Interviewer: The target is a TonB C-terminal domain-containing protein from Brevundimonas, possibly just one domain of it, and the binder is a 64-residue minibinder.

Target: MLAMMLAAALVAQEPVQAPAPIWRSRPFPEFPAKALVDGVEAADVRLDCLLTTEGRFSDCRIETDSRPDYEFAKEALKATSGARAVPLQEDGVAVPGRVSVEIRFRLG

Starting design: MSKEEKIEELLKFAERLAKIFASGNFFWEIDSAITQEERQEQYIKTKRRGIRELEKKLKEILKQ

The two are predicted to dock like this:
């Protein structure tokens, strides 16, 4: 019983990924030039960004990047500047908060 | 790198781009299916960037 409660507590304390945004205008990244030239066909990037009360993205941080040796994260970050989402709500009032943005790059 | 080696790299890159563009793949997706218009725009942007890189390689060869 004690061991099960401790295991549950450890699982419950795992970092919680911020929610995904509800998009008004999706980010529109380009495929990185170096990856095209070198034949890298896939990557996954996850960003953690502050979503403002105006629906804009700021203070974006790279959470995961499957190909950090290429510029997928750079292209993902660039794309957030034009993206827009529905602001987070707390009791019907727009509030700022962290959101998780996952972008999958694929060729072929 | 010799001029001949640069030409071989250019041809290999051009062949790879041709295969990619013939496949009609999409390059970007977040949480839900993108529209056909969005997919086409991604394809056009990737094609344009690829052609620009081909031009750079060709210019390097022509400088020799």
């Amino acid at each position: 019983m004690l061991a099960m409660m401790l295991a549950a507590a450890l699982v419950a304390q795992e970092p919680v990924q911020a929610p995904a945004p509800i998009w008004r205008s999706r980010p529109f990244p380009e495929f990185p030039a170096k990856a095209l030239v070198d034949g890298v066909e896939a990557a996954d990037v996850r960003l953690d960004c502050l979503l403002t009360t105006e629906g804009r993205f700021s203070d974006c941080r790279i959470e995961t990047d499957s190909r950090p040796d290429y510029e997928f994260a750079k292209e993902a970050l660039k794309a957030t500047s034009g993206a827009r989402a529905v602001p987070l709500q707390e009791d019907g009032v727009a509030v700022p908060g962290r959101v998780s943005v996952e972008i999958r790059f694929r060729l072929g | 790198m010799s001029k001949e080696e640069k030409i071989e790299e250019l041809l290999k890159f051009a062949e790879r781009l041709a295969k990619i563009f013939a496949s009609g793949n999409f390059f970007w997706e977040i949480d839900s299916a993108i529209t056909q218009e969005e997919r086409q725009e991604q394809y056009i942007k990737t094609k344009r960037r690829g052609i620009r890189e081909l031009e750079k390689k060709l210019k390097e060869i022509l400088k020799q």

How does the design sit?

Designer: The structures and binding effects here are all computed, and none is measured. The binder's strand lies beside a target strand, its E29 pairing backbones with target R104. Its second helix runs across target F28, E30 and A33, and both helices touch target L36 and V37.

Interviewer: The first step is I20L/R49Y. Binder I20 grazes target L107, while R49 forms salt bridges with target E30 and E75 and a hydrogen bond to the F31 backbone. Tell me if this compromises binding.

Designer: Yes, predicted binding is compromised. No reliable pose emerges, so the new contacts are unknown. A rigid tyrosine ring may fit poorly where arginine lay, but either swap could be responsible. The starting design remains the incumbent, the best so far, on which the next step builds.

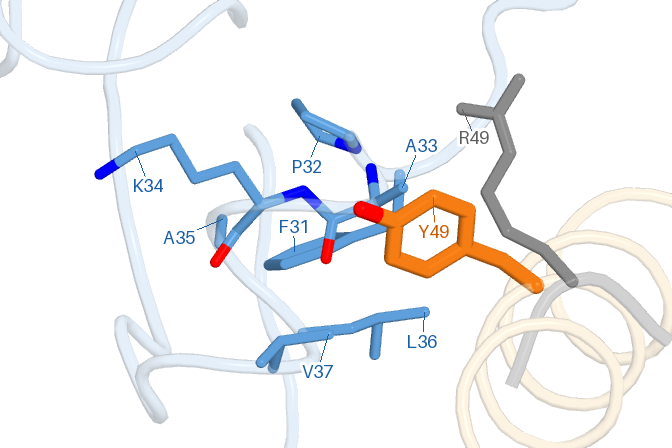
R49Y laid onto the earlier design's pose near target F31 through V37, with the old side chain gray, the new one orange and target residues blue. Dashes in these pictures mark polar contacts in a single prediction; some don't hold up in repeat predictions, and the text doesn't count them.

Interviewer: In the binder's strand, W28 rests on target P29, and I30 on W23, P27 and I103. Suppose someone swapped in W28I/I30V. Would that be an upgrade?

Designer: Yes, a predicted upgrade, and the new incumbent. I28 reaches target P29, E30 and F105, and V30 touches W23, R26 and P27. Binder D31 gains hydrogen bonds with target W23 and the E102 backbone. The smaller, beta-branched side chains probably let the strand settle along more of its length.

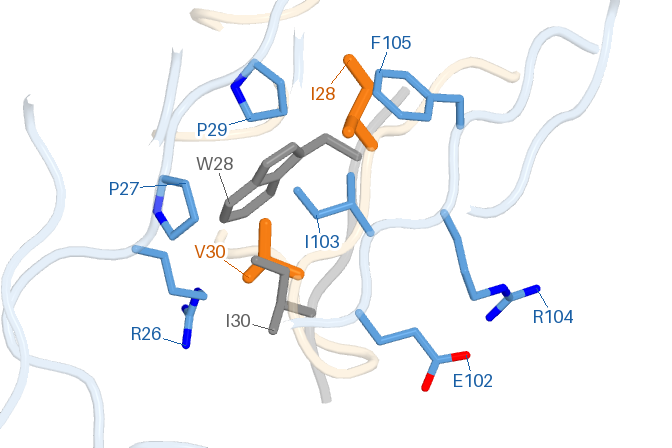
W28I/I30V with target R26, P27, P29 and E102 through F105.

Interviewer: Binder F27 pairs backbones with target R106 and leans against it, next to I28 on target P29, E30 and F105. Does F27L/I28V hurt binding?

Designer: Yes, it is predicted to hurt. L27 keeps the backbone bond but not the packing, and V28 no longer reaches target E30. Both swaps trim contact, which may explain the loss, so the incumbent stays.

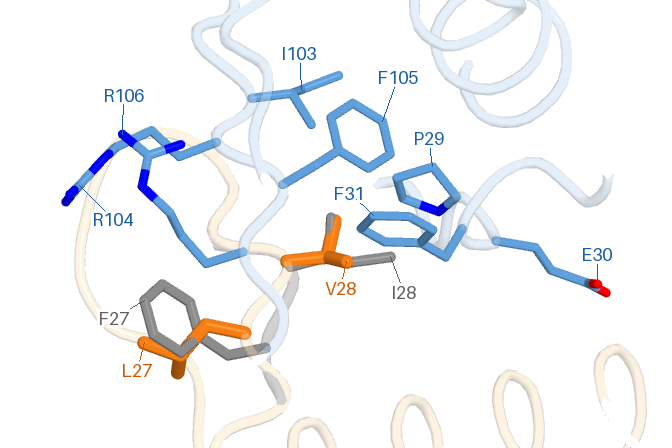
F27L/I28V with target P29 through F31 and I103 through R106.

Interviewer: On the second helix, binder E38 forms a salt bridge with target R26, K45 forms one with target E30, and both touch target F28. Does E38Q/K45E reduce binding?

Designer: Yes, the predicted drop is large. Neutral Q38 only brushes target R26 and F28, and E45 puts a negative charge beside target E30. Losing both charge pairs and adding repulsion is the likely cause.

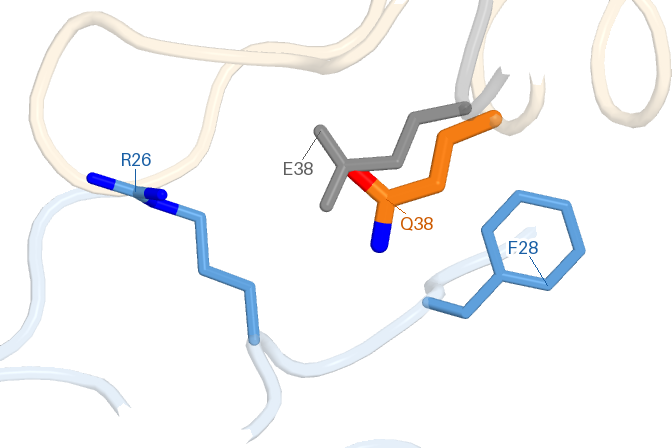
E38Q with target R26 and F28.

Interviewer: Binder E29 has a backbone bond and a salt bridge with target R104, whereas S32 now has no steady partner. Tell me if E29Y/S32G compromises binding.

Designer: It doesn't; predicted binding strengthens, and both swaps carry forward. Y29 keeps the backbone bond and lies against target R104 and R106, as aromatic rings often do with arginine, though binder F27 stops packing on R106. G32 hardly touches the target, but its flexibility may help binder A33 make a new backbone hydrogen bond to target R26. Either swap could supply the gain.

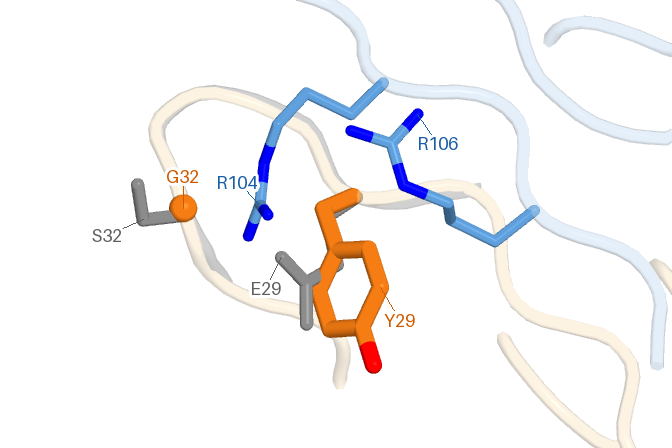
E29Y/S32G with target R104 and R106.

Interviewer: That leaves binder F27 with just its backbone bond to target R106, and K45 is resting against target E30. Would swapping in F27A/K45R be an upgrade?

Designer: Yes, an upgrade in the predictions, and it becomes the incumbent. A27 keeps the backbone bond, so the ring seems dispensable. R45 forms a salt bridge with target E30 and packs against F28. Arginine's long reach and flat tip plausibly suit an acid beside an aromatic ring, though the swaps aren't separated.

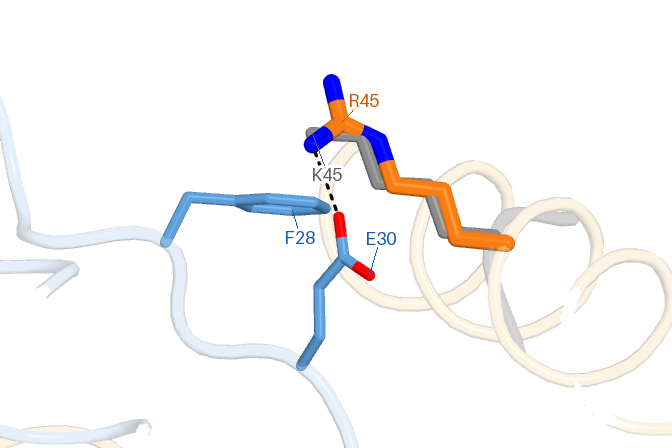
K45R with target F28 and E30.

Interviewer: Binder E38 lies against target R26 and F28, with its salt bridge to R26, and binder E41 also touches F28. Does E38W/E41N hurt?

Designer: Yes, modelled binding suffers badly. W38 touches the same residues but cannot form the salt bridge, N41 scarcely reaches target F28, and binder A33 loses its bond to R26. Bulk appears to be a poor substitute for charge here.

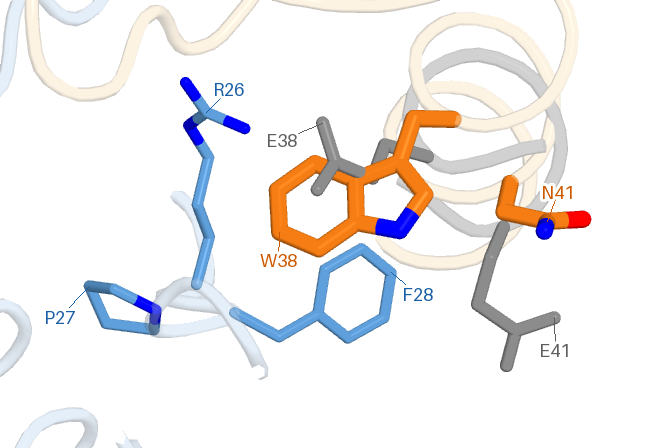
E38W/E41N with target R26, P27 and F28.

Interviewer: Binder I20 now packs against target L107, and I34, in the loop, skims target R26. Does I20R/I34R reduce binding?

Designer: Yes, it is predicted to fall sharply. R20 gains a salt bridge with target E41 and a hydrogen bond to the L107 backbone, but R34 finds no stable partner. Binder Y29 loses its packing on target R106, A33 its bond to R26, and E38 its packing there. An added positive charge near R26 may unsettle the loop, and new polar contacts evidently don't guarantee a gain.

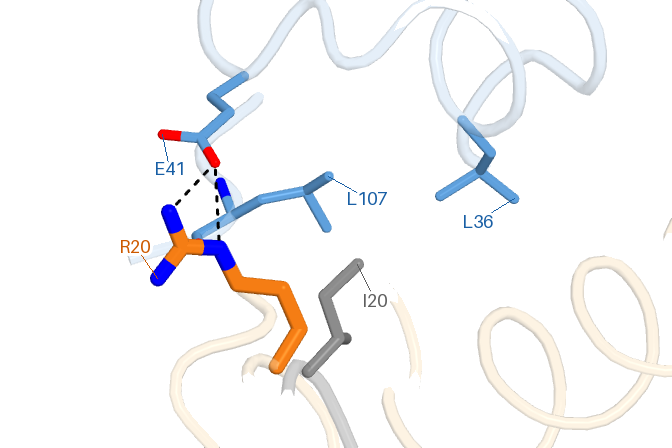
I20R with target L36, E41 and L107.

Interviewer: Binder F26 sits on target L107, and E38 still pairs with target R26. Tell me if F26Y/E38K compromises binding.

Designer: Yes, severely, according to the prediction. Y26 still touches L107, while K38 keeps only target F28, and binder A33 again loses its bond to R26. I suspect the charge reversal beside that arginine, though the tyrosine may contribute.

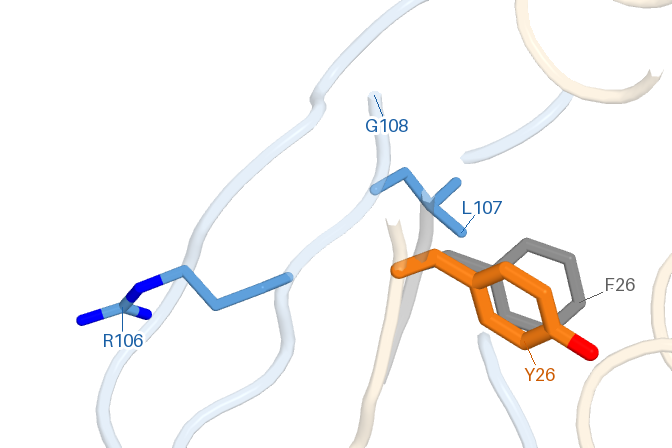
F26Y with target R106, L107 and G108.

Interviewer: Binder A33 makes that backbone hydrogen bond to target R26. Suppose someone swapped in A33P alone. Is that an upgrade?

Designer: No, a predicted downgrade. P33 barely meets R26, and binder E38 loses both its packing and its salt bridge there. Proline lacks an amide hydrogen and restricts the backbone, so it probably distorts the loop that cradles this arginine.

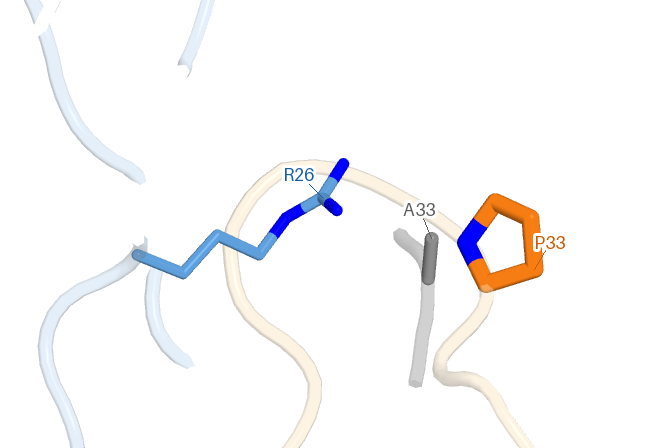
A33P with target R26.

Interviewer: Binder I28 covers target P29, E30 and F105. V30 sits on target W23 and P27, with a backbone bond to R26. Does I28S/V30A hurt binding?

Designer: Yes, the computed loss is large. S28 drops target E30, A30 loses the bond to R26, and binder D31 lets go of W23. Some backbone hydrogen bonds appear elsewhere, but these side chains are probably too small to fill the hydrophobic surface, and both favor a strand less.

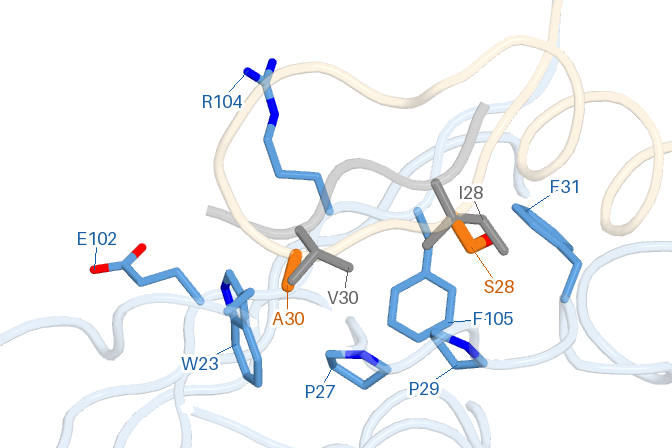
I28S/V30A with target W23, P27, P29, F31, E102, R104 and F105.

Interviewer: Binder Y29 lies on target R104 and R106. R49 touches target A33 and L36, bonds to E30, E75 and the F31 backbone, and sits near the like-charged K78. Does Y29E/R49I reduce binding?

Designer: No, predicted binding holds about level, and the incumbent stays. E29 keeps only the backbone bond to R104, and I49 only the packing on A33 and L36. Relief from K78's repulsion might offset the lost bonds, or one swap might mask the other. The contacts don't settle it.

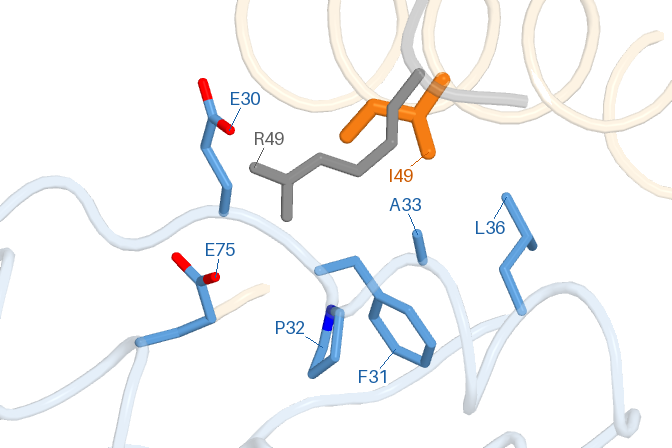
R49I with target E30 through A33, L36 and E75.

Interviewer: Back to binder F26, on target L107. Tell me if F26V by itself compromises binding.

Designer: It doesn't; it strengthens binding in the model, and V26 joins the incumbent. Valine still touches L107, and the only other change is that binder D31 stops packing on target W23. The contacts don't explain the gain, but valine's compact shape and preference for strands might.

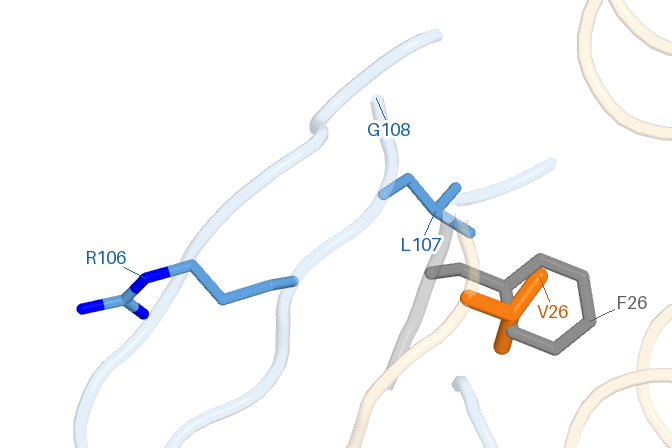
F26V with target R106, L107 and G108.

Interviewer: Binder D31 pairs backbones with target E102, and also hydrogen-bonds to W23 and that same E102 backbone. R49 still has its salt bridges to target E30 and E75. Would D31N/R49I be an upgrade?

Designer: No, the prediction is more of a wash, so neither is kept. N31 gives up W23, retains the E102 bonds and adds one to the target's S100 backbone. I49 packs against target E30, A33 and L36. Once again the arginine's salt bridges look replaceable by hydrophobic contact.

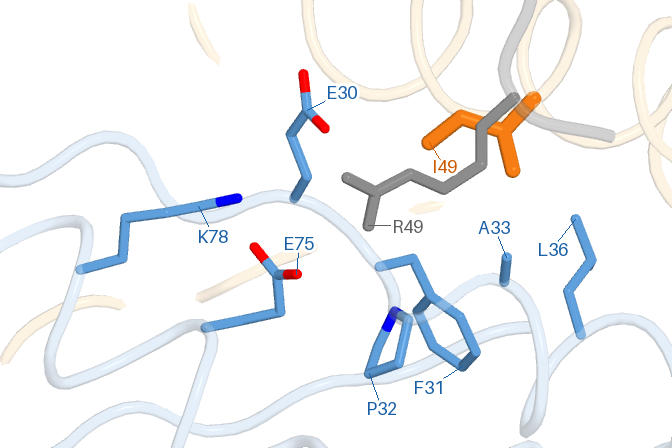
R49I with target E30 through A33, L36, E75 and K78.

Interviewer: Binder V26 touches target L107, and E53 lies against target A33 and V37. Does V26W/E53K hurt?

Designer: Yes, it is expected to hurt a great deal. W26 reaches nothing beyond L107, and K53 loses target A33. Tryptophan may crowd a spot where valine beats phenylalanine, but the charge reversal could matter too.

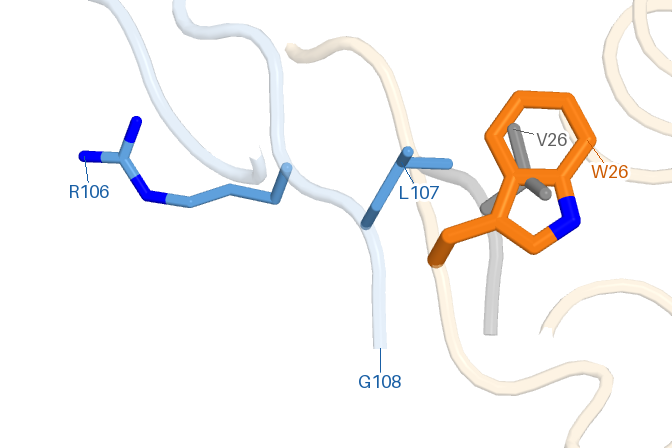
V26W with target R106, L107 and G108.

Interviewer: Take binder D31 alone, with its hydrogen bonds to target W23 and E102. Does D31F reduce binding?

Designer: Yes, predicted binding drops steeply. F31 keeps the backbone pairing and touches target A20, but its ring can't make the side-chain hydrogen bonds. Binder V30 also loses its bond to target R26. This position seems to need a small polar group.

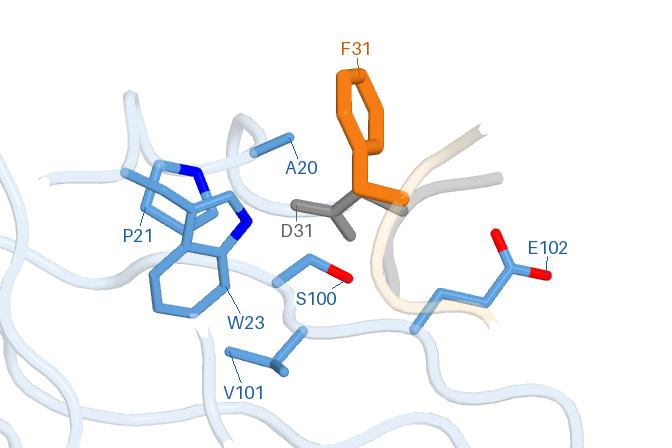
D31F with target A20, P21, W23 and S100 through E102.

Interviewer: Binder F13 rests on target L36 and V37, and A27 pairs backbones with target R106. Tell me if F13W/A27Q compromises binding.

Designer: Yes, the model has it compromised. Q27 adds nothing to the backbone bond, W13 keeps only V37, and binder R49 also loses L36. The larger ring may disturb packing around that leucine, although glutamine could share the blame.

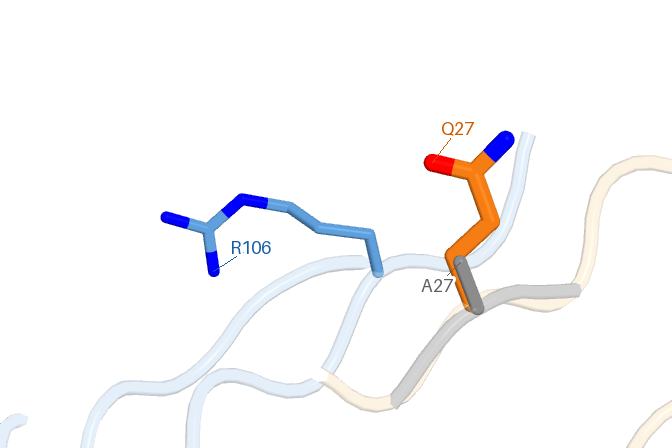
A27Q with target R106.

Interviewer: Suppose someone swapped in D31N/E41R, where binder D31 bonds to target W23 and E102, and binder E41 touches target F28. An upgrade?

Designer: No, predicted binding is much the same, and the incumbent stands. N31 again bonds to the target's S100 and E102 backbones, and R41 still touches F28. Binder R45 gains a bond to the F28 backbone as E38 loses its packing on that residue. Charge at binder position 41 seems to matter little.

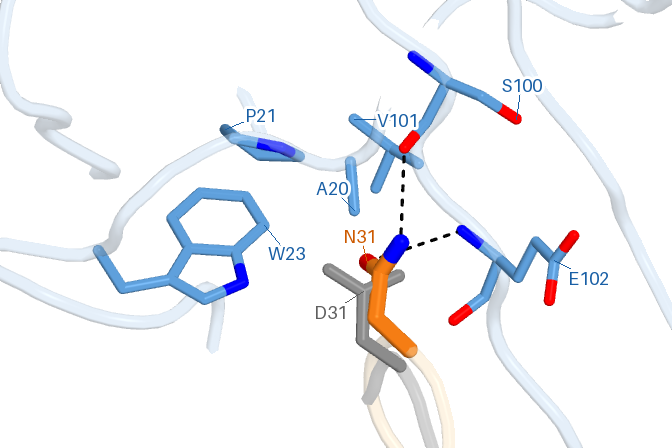
D31N with target A20, P21, W23 and S100 through E102.

Interviewer: Binder R16 hydrogen-bonds to the target's V37 backbone and touches G39, while D31 holds target W23 and E102. Does R16E/D31S hurt binding?

Designer: Yes, the prediction says it does. E16 loses those contacts and sits near the like-charged target E41. S31 keeps the W23 bond and the backbone pairing, but not the side-chain bond to E102 that aspartate and asparagine both make. Either loss could account for it.

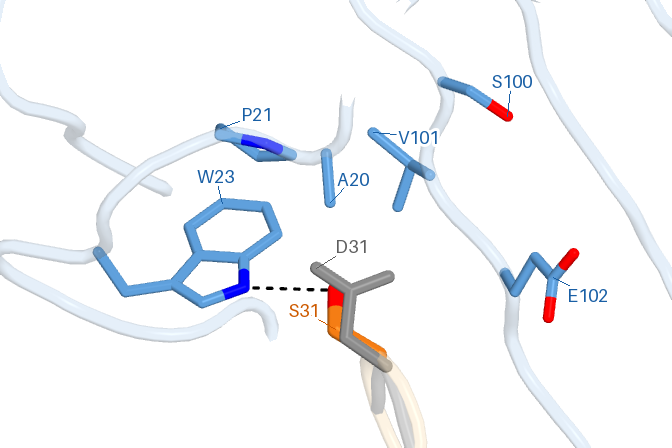
D31S with target A20, P21, W23 and S100 through E102.

Interviewer: Which design comes out best overall?

Designer: The one carrying F26V/F27A/W28I/E29Y/I30V/S32G/K45R. It is predicted to bind far better than the start, with a confidently modelled interface.

Final design: MSKEEKIEELLKFAERLAKIFASGNVAIYVDGAITQEERQEQYIRTKRRGIRELEKKLKEILKQ

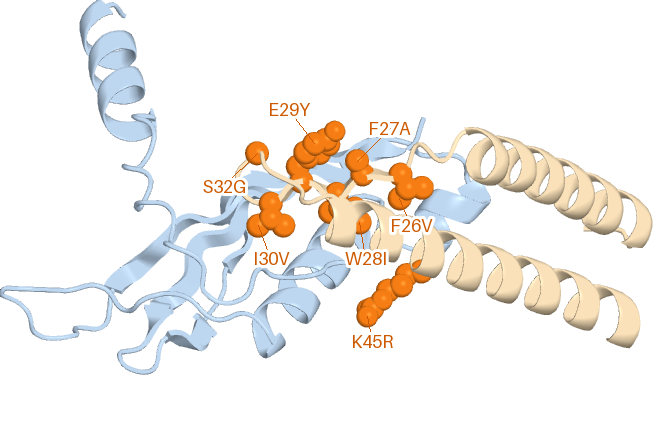
The whole final complex, with the target pale blue, the binder pale orange and the side chains that differ from the start as orange spheres.

Interviewer: So what does this target want from a binder?

Designer: The predictions favor a strand that pairs backbones with target E102, R104 and R106, with medium, beta-branched hydrophobic side chains at binder positions 26, 28 and 30. Alanine suffices at 27, and tyrosine fits at 29 without being clearly essential. Position 31 suits aspartate or asparagine, which can bond to the target's backbone.

They also favor holding target R26 with an acid at binder position 38 and a proline-free loop at 33, and meeting target E30 and F28 with arginine at 45. Binder F13, R16 and E53 around target V37, and I20 on L107, are best kept, while 49 tolerates arginine or isoleucine.

The things to avoid are large rings at binder positions 26 and 31, very small residues at 28 and 30, loss of the acid at 38, and like charges beside target R26, E30 or E41. Most of these lessons come from paired swaps, so the individual preferences remain inferences.